Edits to a nanobody directed at a DUF6894 protein

The target was a DUF6894 domain-containing protein from Alphaproteobacteria: MPRYYFRLTDGKQVFNNHKGIDLAGPAAAREDAVAFARSLAQGAVMPGFNWSGWLVSITDEHGRQVDEVPIDAVG

The starting nanobody, numbered sequentially along its chain, was: EVQLVESGGGLVQPGGSLRLSCAASGRTSSIAFMAWFRQAPGQEREFVAGILLSLDLTLYADSVRGRFTNSRDNSKNTLYLQMNSLRAEDTAVYYCAAVVNPNLNNLKEPNYYDYWGQGTLVTVSS

Computed backbone of the complex, before any changes:
Amino acid sequence: MPRYYFRLTDGKQVFNNHKGIDLAGPAAAREDAVAFARSLAQGAVMPGFNWSGWLVSITDEHGRQVDEVPIDAVG
Amino acid sequence: EVQLVESGGGLVQPGGSLRLSCAASGRTSSIAFMAWFRQAPGQEREFVAGILLSLDLTLYADSVRGRFTNSRDNSKNTLYLQMNSLRAEDTAVYYCAAVVNPNLNNLKEPNYYDYWGQGTLVTVSS
């Protein structure tokens, strides 16, 4: 299965998970990113934090950006 | 309360590697972010690397990106800093720090952190 890497970013700082996760394809990766972004917007981590300008970004194992999910668009 | 104890510092040649450990005890499950800072003589404490624990997401200072890696030991409540390709400018006392309620905009500022270890000295010299 292809490996995808999720990043959390405001355009200045980039938080990375260097382990990645194996998923069936870009659509599965987007589903996981949307679920992750929704949990952040709902306050699962850092309740009350203003997510304006923050993105969950998805890259493939070659470093290409596959998708991105604005956190304030899902919640 | 949380106690943080660093270890693993020492003398190493340029290009060498060293692994620092930060053992946490007494900590609550509410600690959300842990970080390494370093301080050379006459310098301010400088953010090196940090990790959002529940999400396993890491932030690195530009000066160490690609050379340093955070990791955790699931069985020992220990955070590691693997330092590779060391340079003379990496010489410093390295501190482990932790914060309960992180603000992602302030993670590089030492005054933001609730708990600090005592430090461990790393010397990179020929």
């Amino acid at each position: 299965m292809p490996r995808y890497y999720f990043r959390l970013t405001d355009g200045k700082q980039v938080f990375n998970n260097h382990k990645g996760i194996d998923l069936a394809g870009p659509a599965a990766a987007r589903e996981d990113a949307v679920a992750f972004a929704r949990s952040l917007a709902q306050g699962a981590v850092m309740p009350g934090f203003n997510w304006s300008g923050w993105l969950v970004s998805i890259t493939d194992e070659h470093g290409r950006q596959v998708d991105e999910v604005p956190i304030d668009a899902v919640g | 309360e949380v106690q943080l104890v660093e270890s693993g510092g020492g003398l190493v040649q340029p290009g060498g590697s060293l692994r620092l450990s930060c053992a946490a005890s007494g900590r609550t499950s509410s600690i959300a972010f842990m970080a390494w800072f370093r301080q050379a003589p006459g310098q301010e404490r400088e953010f090196v690397a940090g990790i959002l624990l529940s999400l396993d997401l890491t932030l690195y200072a530009d000066s160490v990106r690609g050379r340093f890696t955070n990791s955790r030991d699931n069985s020992k409540n220990t955070l590691y800093l693997q330092m590779n390709s060391l340079r003379a400018e990496d010489t410093a006392v390295y501190y482990c720090a932790a914060v309960v309620n992180p603000n992602l905009n302030n993670l590089k500022e030492p005054n933001y952190y609730d708990y600090w270890g005592q430090g461990t000295l790393v010397t990179v010299s020929s």

Every structure and binding outcome here was computed, and none was measured.

The first design changed the binder's leucine 57 to asparagine and asparagine 103 to histidine, and was predicted to show far weaker binding than the start. No reliable pose emerged. Leu57, in CDR2, had rested against target Leu8, Phe15, Asn16 and Asn17, whereas Asn103, in CDR3, had only grazed target Phe49. Losing leucine's nonpolar packing was a plausible cause, although the edits were not separated.

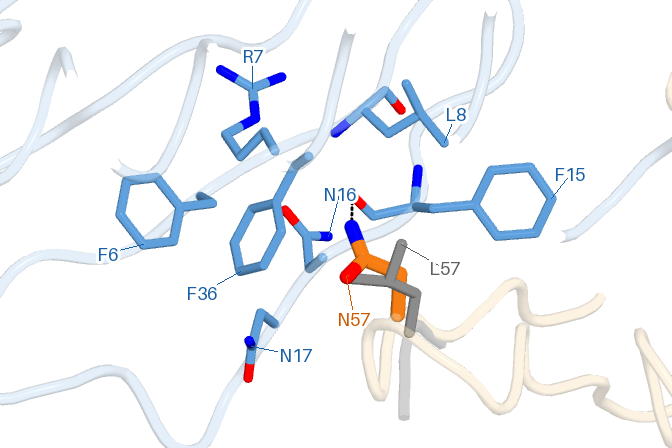
Leucine 57 to asparagine, with the old side chain gray, the new one orange, and target residues including Leu8, Phe15 and Asn17 blue. These views use one predicted model apiece and draw its polar contacts as dashes; the text follows the consensus of the predictions, so the two can differ.

Changing proline 102 to tryptophan and leucine 104 to tyrosine greatly weakened predicted binding and left the pose uncertain. In CDR3, Pro102 had merely brushed target Met46, but Leu104 had nestled among target Met46, Phe49, Trp51 and Trp54, with a backbone hydrogen bond to Gln13. Two large rings may have overcrowded this hydrophobic patch.

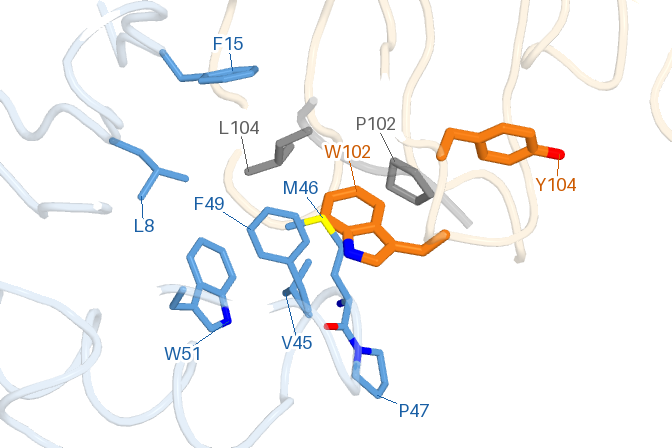
Leucine 104 to tyrosine and proline 102 to tryptophan, laid onto the earlier pose near target Met46, Phe49 and Trp51.

The binder bearing leucine 57 to glutamate and proline 102 to leucine was expected to stick far worse than the running best. It could not be placed reliably. In the old pose, Glu57 would have brought a charge beside target Leu8 and Phe15, probably a costly place to shed water, though Leu102 may also have contributed.

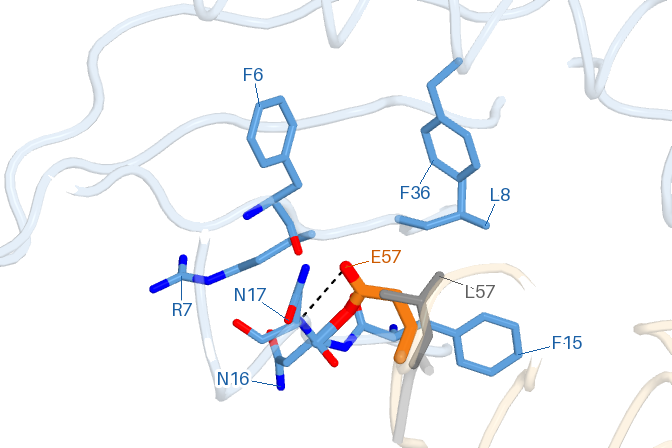
Leucine 57 to glutamate, near target Leu8, Phe15 and Asn17.

Modelled binding after changing leucine 55 to tyrosine and leucine 104 to alanine was weaker. Tyr55, in CDR2, kept leucine's contacts with target Phe36 and Val45, but Ala104 lost the hydrogen bond and scarcely reached target Phe49. New contacts from binder Leu57 to target Phe36 and binder Asn105 to target Asn50 apparently could not compensate for the vacated patch.

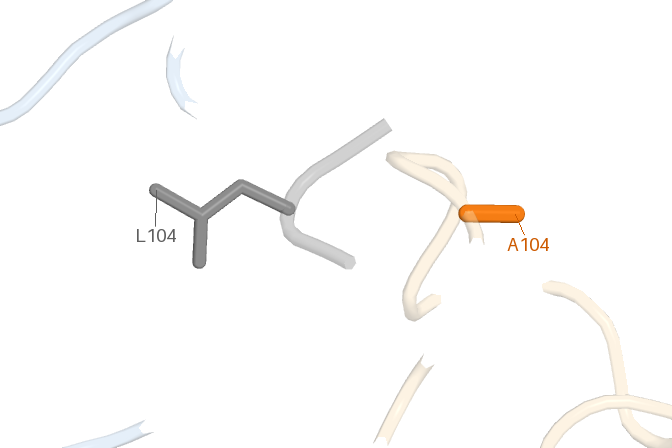
Leucine 104 to alanine, with the old binder laid onto the new pose.

A design combining serine 54 to proline, leucine 55 to alanine and leucine 104 to tyrosine was predicted to show far weaker binding. It had no dependable pose. Ser54 had hardly touched target Val45, but proline could have distorted CDR2, alanine offered less surface to target Phe36 and Val45, and Tyr104 again risked crowding.

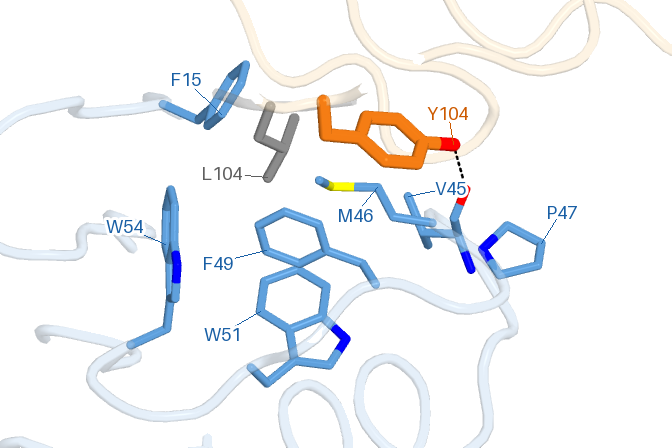
Leucine 104 to tyrosine, among target Met46, Phe49, Trp51 and Trp54.

Changing threonine 58 to glutamine, proline 102 to leucine and leucine 104 to glutamate sharply reduced computed binding, again without a settled pose. Thr58 had formed a backbone-to-backbone hydrogen bond with target Asn16, which glutamine could in principle retain. A carboxylate facing the target's aromatic patch was one possible cause of the loss.

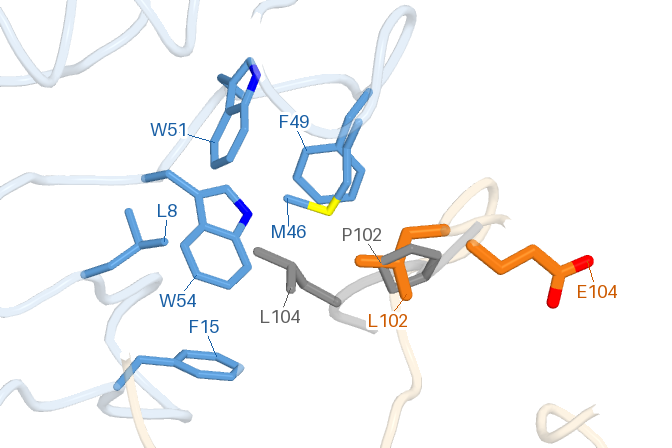
Leucine 104 to glutamate and proline 102 to leucine, laid onto the earlier pose near target Met46, Phe49 and Trp54.

The binder bearing leucine 52 to isoleucine and threonine 58 to serine was predicted to stick better than the start, and became the running best. Ile52, in CDR2, kept target Phe15 and also reached Met46, perhaps through its different branching, while Ser58 preserved the bond to target Asn16. Elsewhere, binder Asp56 gained a backbone hydrogen bond to target Asn17, and binder Asn103 and Asn105 settled against target Phe49.

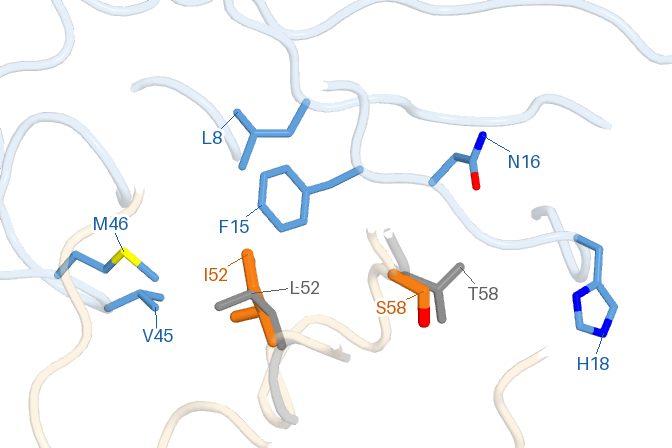
Threonine 58 to serine and leucine 52 to isoleucine, near target Phe15, Asn16 and Met46.

Predicted binding after changing valine 99 to alanine, proline 102 to valine and leucine 104 to proline was stronger, and all three edits were carried forward. Position 99 made no lasting target contact before or after, and Val102 lay against target Met46, as proline had in the running best. Pro104 retained the bond to target Gln13 and the packing against Phe15, Met46, Phe49 and Trp54, but not Trp51. Binder Phe33 also slipped from target Phe15. These contacts did not explain the gain, though relocating the proline may have favored a suitable loop shape.

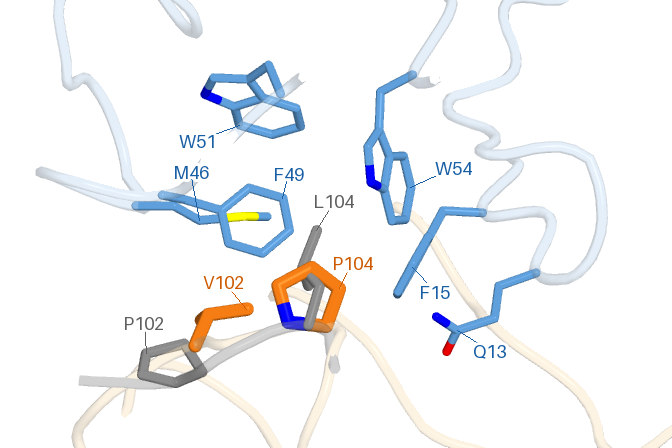
Leucine 104 to proline and proline 102 to valine, near target Gln13, Met46 and Phe49.

The design with asparagine 103 to histidine and proline 104 to isoleucine was expected to show far weaker binding than the running best. His103 lost contact with target Phe49. Ile104 covered the hydrophobic patch, including target Trp51, but lacked the bond to Gln13, and binder Leu55 gained target Leu40. Added nonpolar contact seemed insufficient to offset the losses.

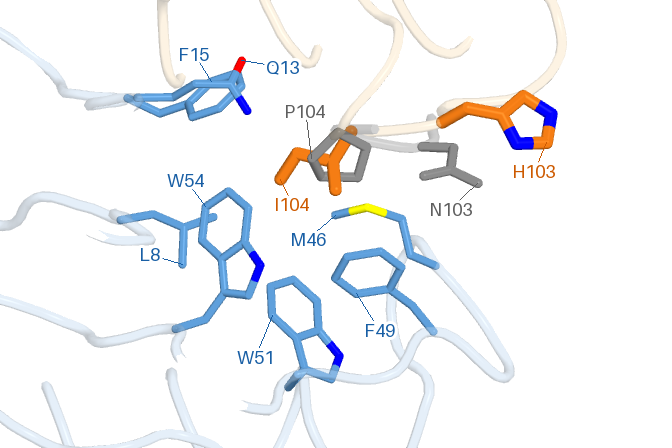
Proline 104 to isoleucine and asparagine 103 to histidine, near target Gln13, Phe49 and Trp51.

Changing serine 58 to isoleucine and leucine 107 to tyrosine greatly weakened modelled binding. Ile58 kept its backbone bond and reached target His18, while Tyr107, in CDR3, stayed on target Phe15 and hydrogen-bonded to Gln13. Binder Ile52 picked up target Met46, but binder Asp56 lost its bonds to target Asn17 and binder Leu59 left target Gln13. The larger side chains may have gained contacts at their neighbors' expense.

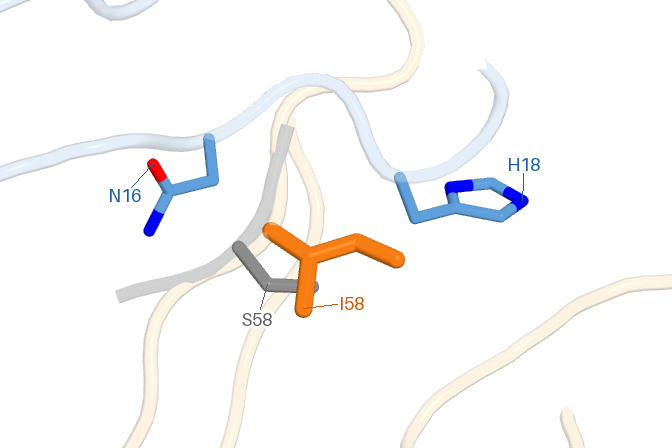
Serine 58 to isoleucine, beside target Asn16 and His18.

The binder bearing serine 54 to valine and serine 58 to leucine was predicted to stick far worse. Val54 pressed against target Val45, and Leu58 kept the backbone bond while touching target His18. Binder Asp56 again lost a hydrogen bond to target Asn17, suggesting that bulk at position 58 disturbed the nearby polar contacts.

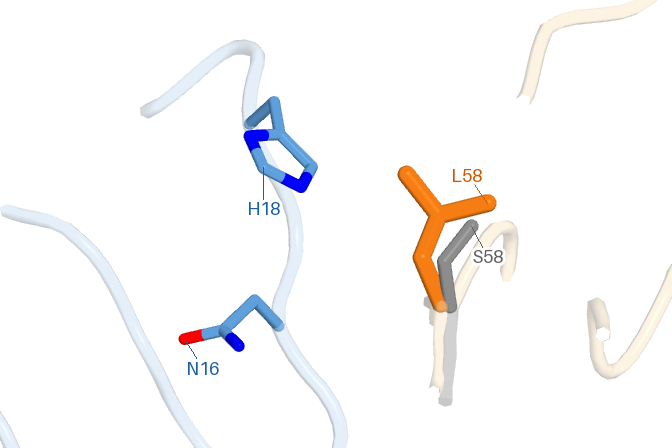
Serine 58 to leucine, beside target Asn16 and His18.

Computed binding after changing isoleucine 52 to valine and aspartate 56 to phenylalanine was far weaker, with no trustworthy pose. Valine shortened a side chain that had rested on target Phe15, and phenylalanine could not offer aspartate's side-chain hydrogen bonding near target Asn17. Either could have been responsible.

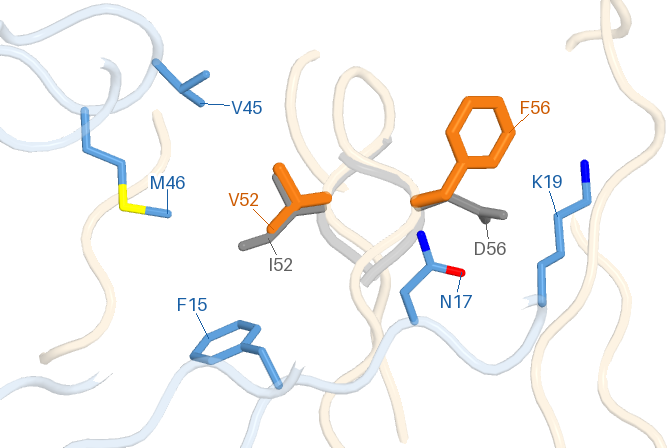
Isoleucine 52 to valine and aspartate 56 to phenylalanine, near target Phe15, Asn17 and Lys19.

The design with phenylalanine 33 to tryptophan and proline 104 to aspartate was expected to show weaker binding. In CDR1, Trp33 engaged target Phe15 and Met46, where phenylalanine had only skimmed Phe15. Asp104, however, lost proline's contacts and just grazed target Gly48 and Phe49, as though its charge resisted burial. Binder Val102 gained packing and a backbone bond with target Phe49, while binder Asn103 and Leu107 lost their packing, suggesting a rearranged CDR3.

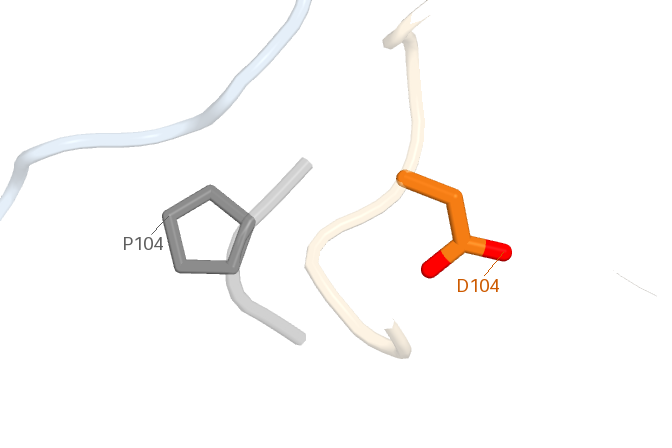
Proline 104 to aspartate, with the old binder laid onto the new pose.

Changing serine 54 to tryptophan and leucine 55 to methionine severely weakened predicted binding and left the pose unresolved. Tryptophan may have been too large beside target Val45, and flexible methionine may have reproduced leucine's fit against target Phe36 and Val45 poorly.

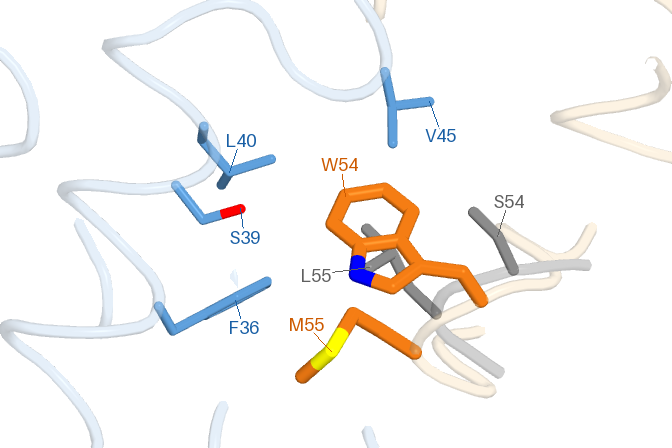
Leucine 55 to methionine and serine 54 to tryptophan, near target Phe36 and Val45.

The binder bearing aspartate 56 to tryptophan and leucine 57 to isoleucine was expected to stick far worse, and no convincing pose was found. Asp56, the partner of target Asn17, had again given way to an aromatic residue. Isoleucine's branching might also have spoiled leucine's fit among target Leu8, Phe15 and Phe36.

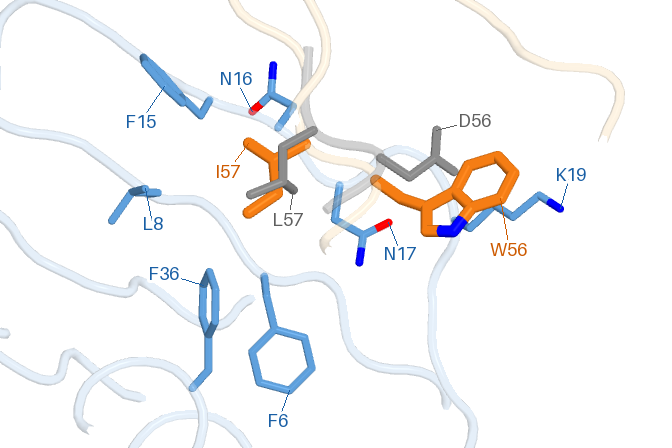
Leucine 57 to isoleucine and aspartate 56 to tryptophan, near target Phe15, Asn17 and Phe36.

Modelled binding after changing leucine 57 to tyrosine and proline 104 to lysine was about the same, and neither edit was kept. Tyr57 preserved leucine's packing and added a hydrogen bond to the backbone of target Phe6, while binder Phe33 and Ile52 gained nonpolar contacts. These gains may have balanced the losses, since Lys104 only brushed target Gly48 and Phe49, binder Asp56 lost its bonds to target Asn17, and binder Asn103 left target Phe49.

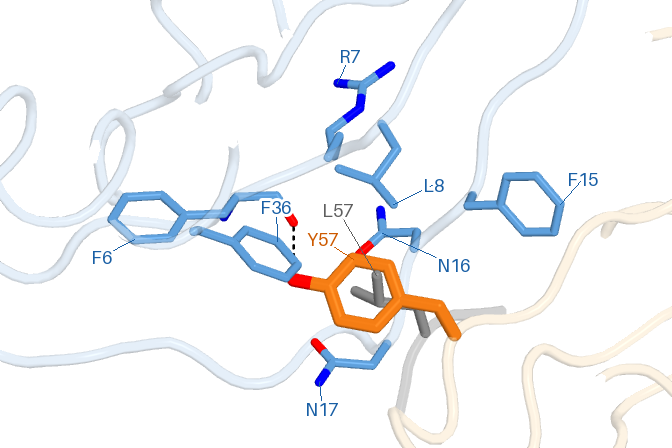
Leucine 57 to tyrosine, near target Phe6, Phe15 and Phe36.

The design with leucine 55 to tryptophan and leucine 59 to arginine was predicted to show stronger binding, and both edits were kept. Trp55 exchanged target Val45 for Ala35 while retaining Phe36, bringing a broad ring against the helix. Arg59 kept leucine's packing against target Gln13 and Phe15 and added a hydrogen bond to Gln13, as suits a long side chain with a polar tip. Binder Phe33 gained target Phe15 and, along with binder Ile52, target Met46. Together these apparently outweighed contacts lost by binder Asp56, Leu57 and Val102.

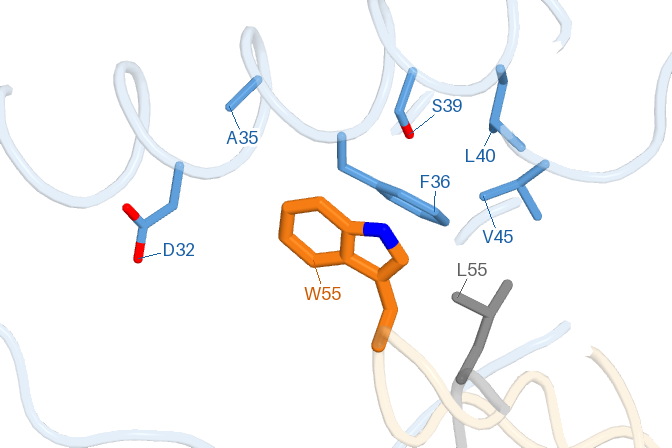
Leucine 55 to tryptophan, near target Ala35, Phe36 and Val45.

This design was the best overall, with far stronger predicted binding than the start: EVQLVESGGGLVQPGGSLRLSCAASGRTSSIAFMAWFRQAPGQEREFVAGIILSWDLSRYADSVRGRFTNSRDNSKNTLYLQMNSLRAEDTAVYYCAAAVNVNPNNLKEPNYYDYWGQGTLVTVSS

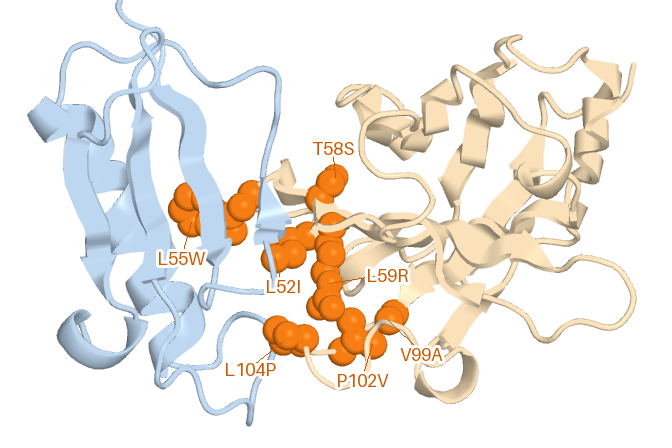
The final complex, with the target pale blue, the binder pale orange and side chains differing from the start as orange spheres.

The predictions favored a binder that surrounded target Phe15 and Met46 with nonpolar side chains, supplied by Phe33, Ile52, Leu57, Pro104 and Leu107. In CDR2 they favored aspartate at 56 and a small residue at 58, hydrogen-bonded to target Asn17 and Asn16, together with tryptophan at 55 against the helix and arginine at 59 beside target Gln13. In CDR3, proline or leucine at 104 suited the patch around target Phe49 and Trp54.

Because edits always came in groups, each preference remained an inference. The predictions argued against bulk at binder position 58, aromatics at 56, asparagine or glutamate at 57, histidine at 103 and replacing Ser54. At 104 they disfavored alanine, tyrosine, acidic residues and even hydrophobic isoleucine, while lysine broke even only alongside Tyr57. Overall, they favored close nonpolar packing that left the backbone hydrogen bonds of CDR2 intact.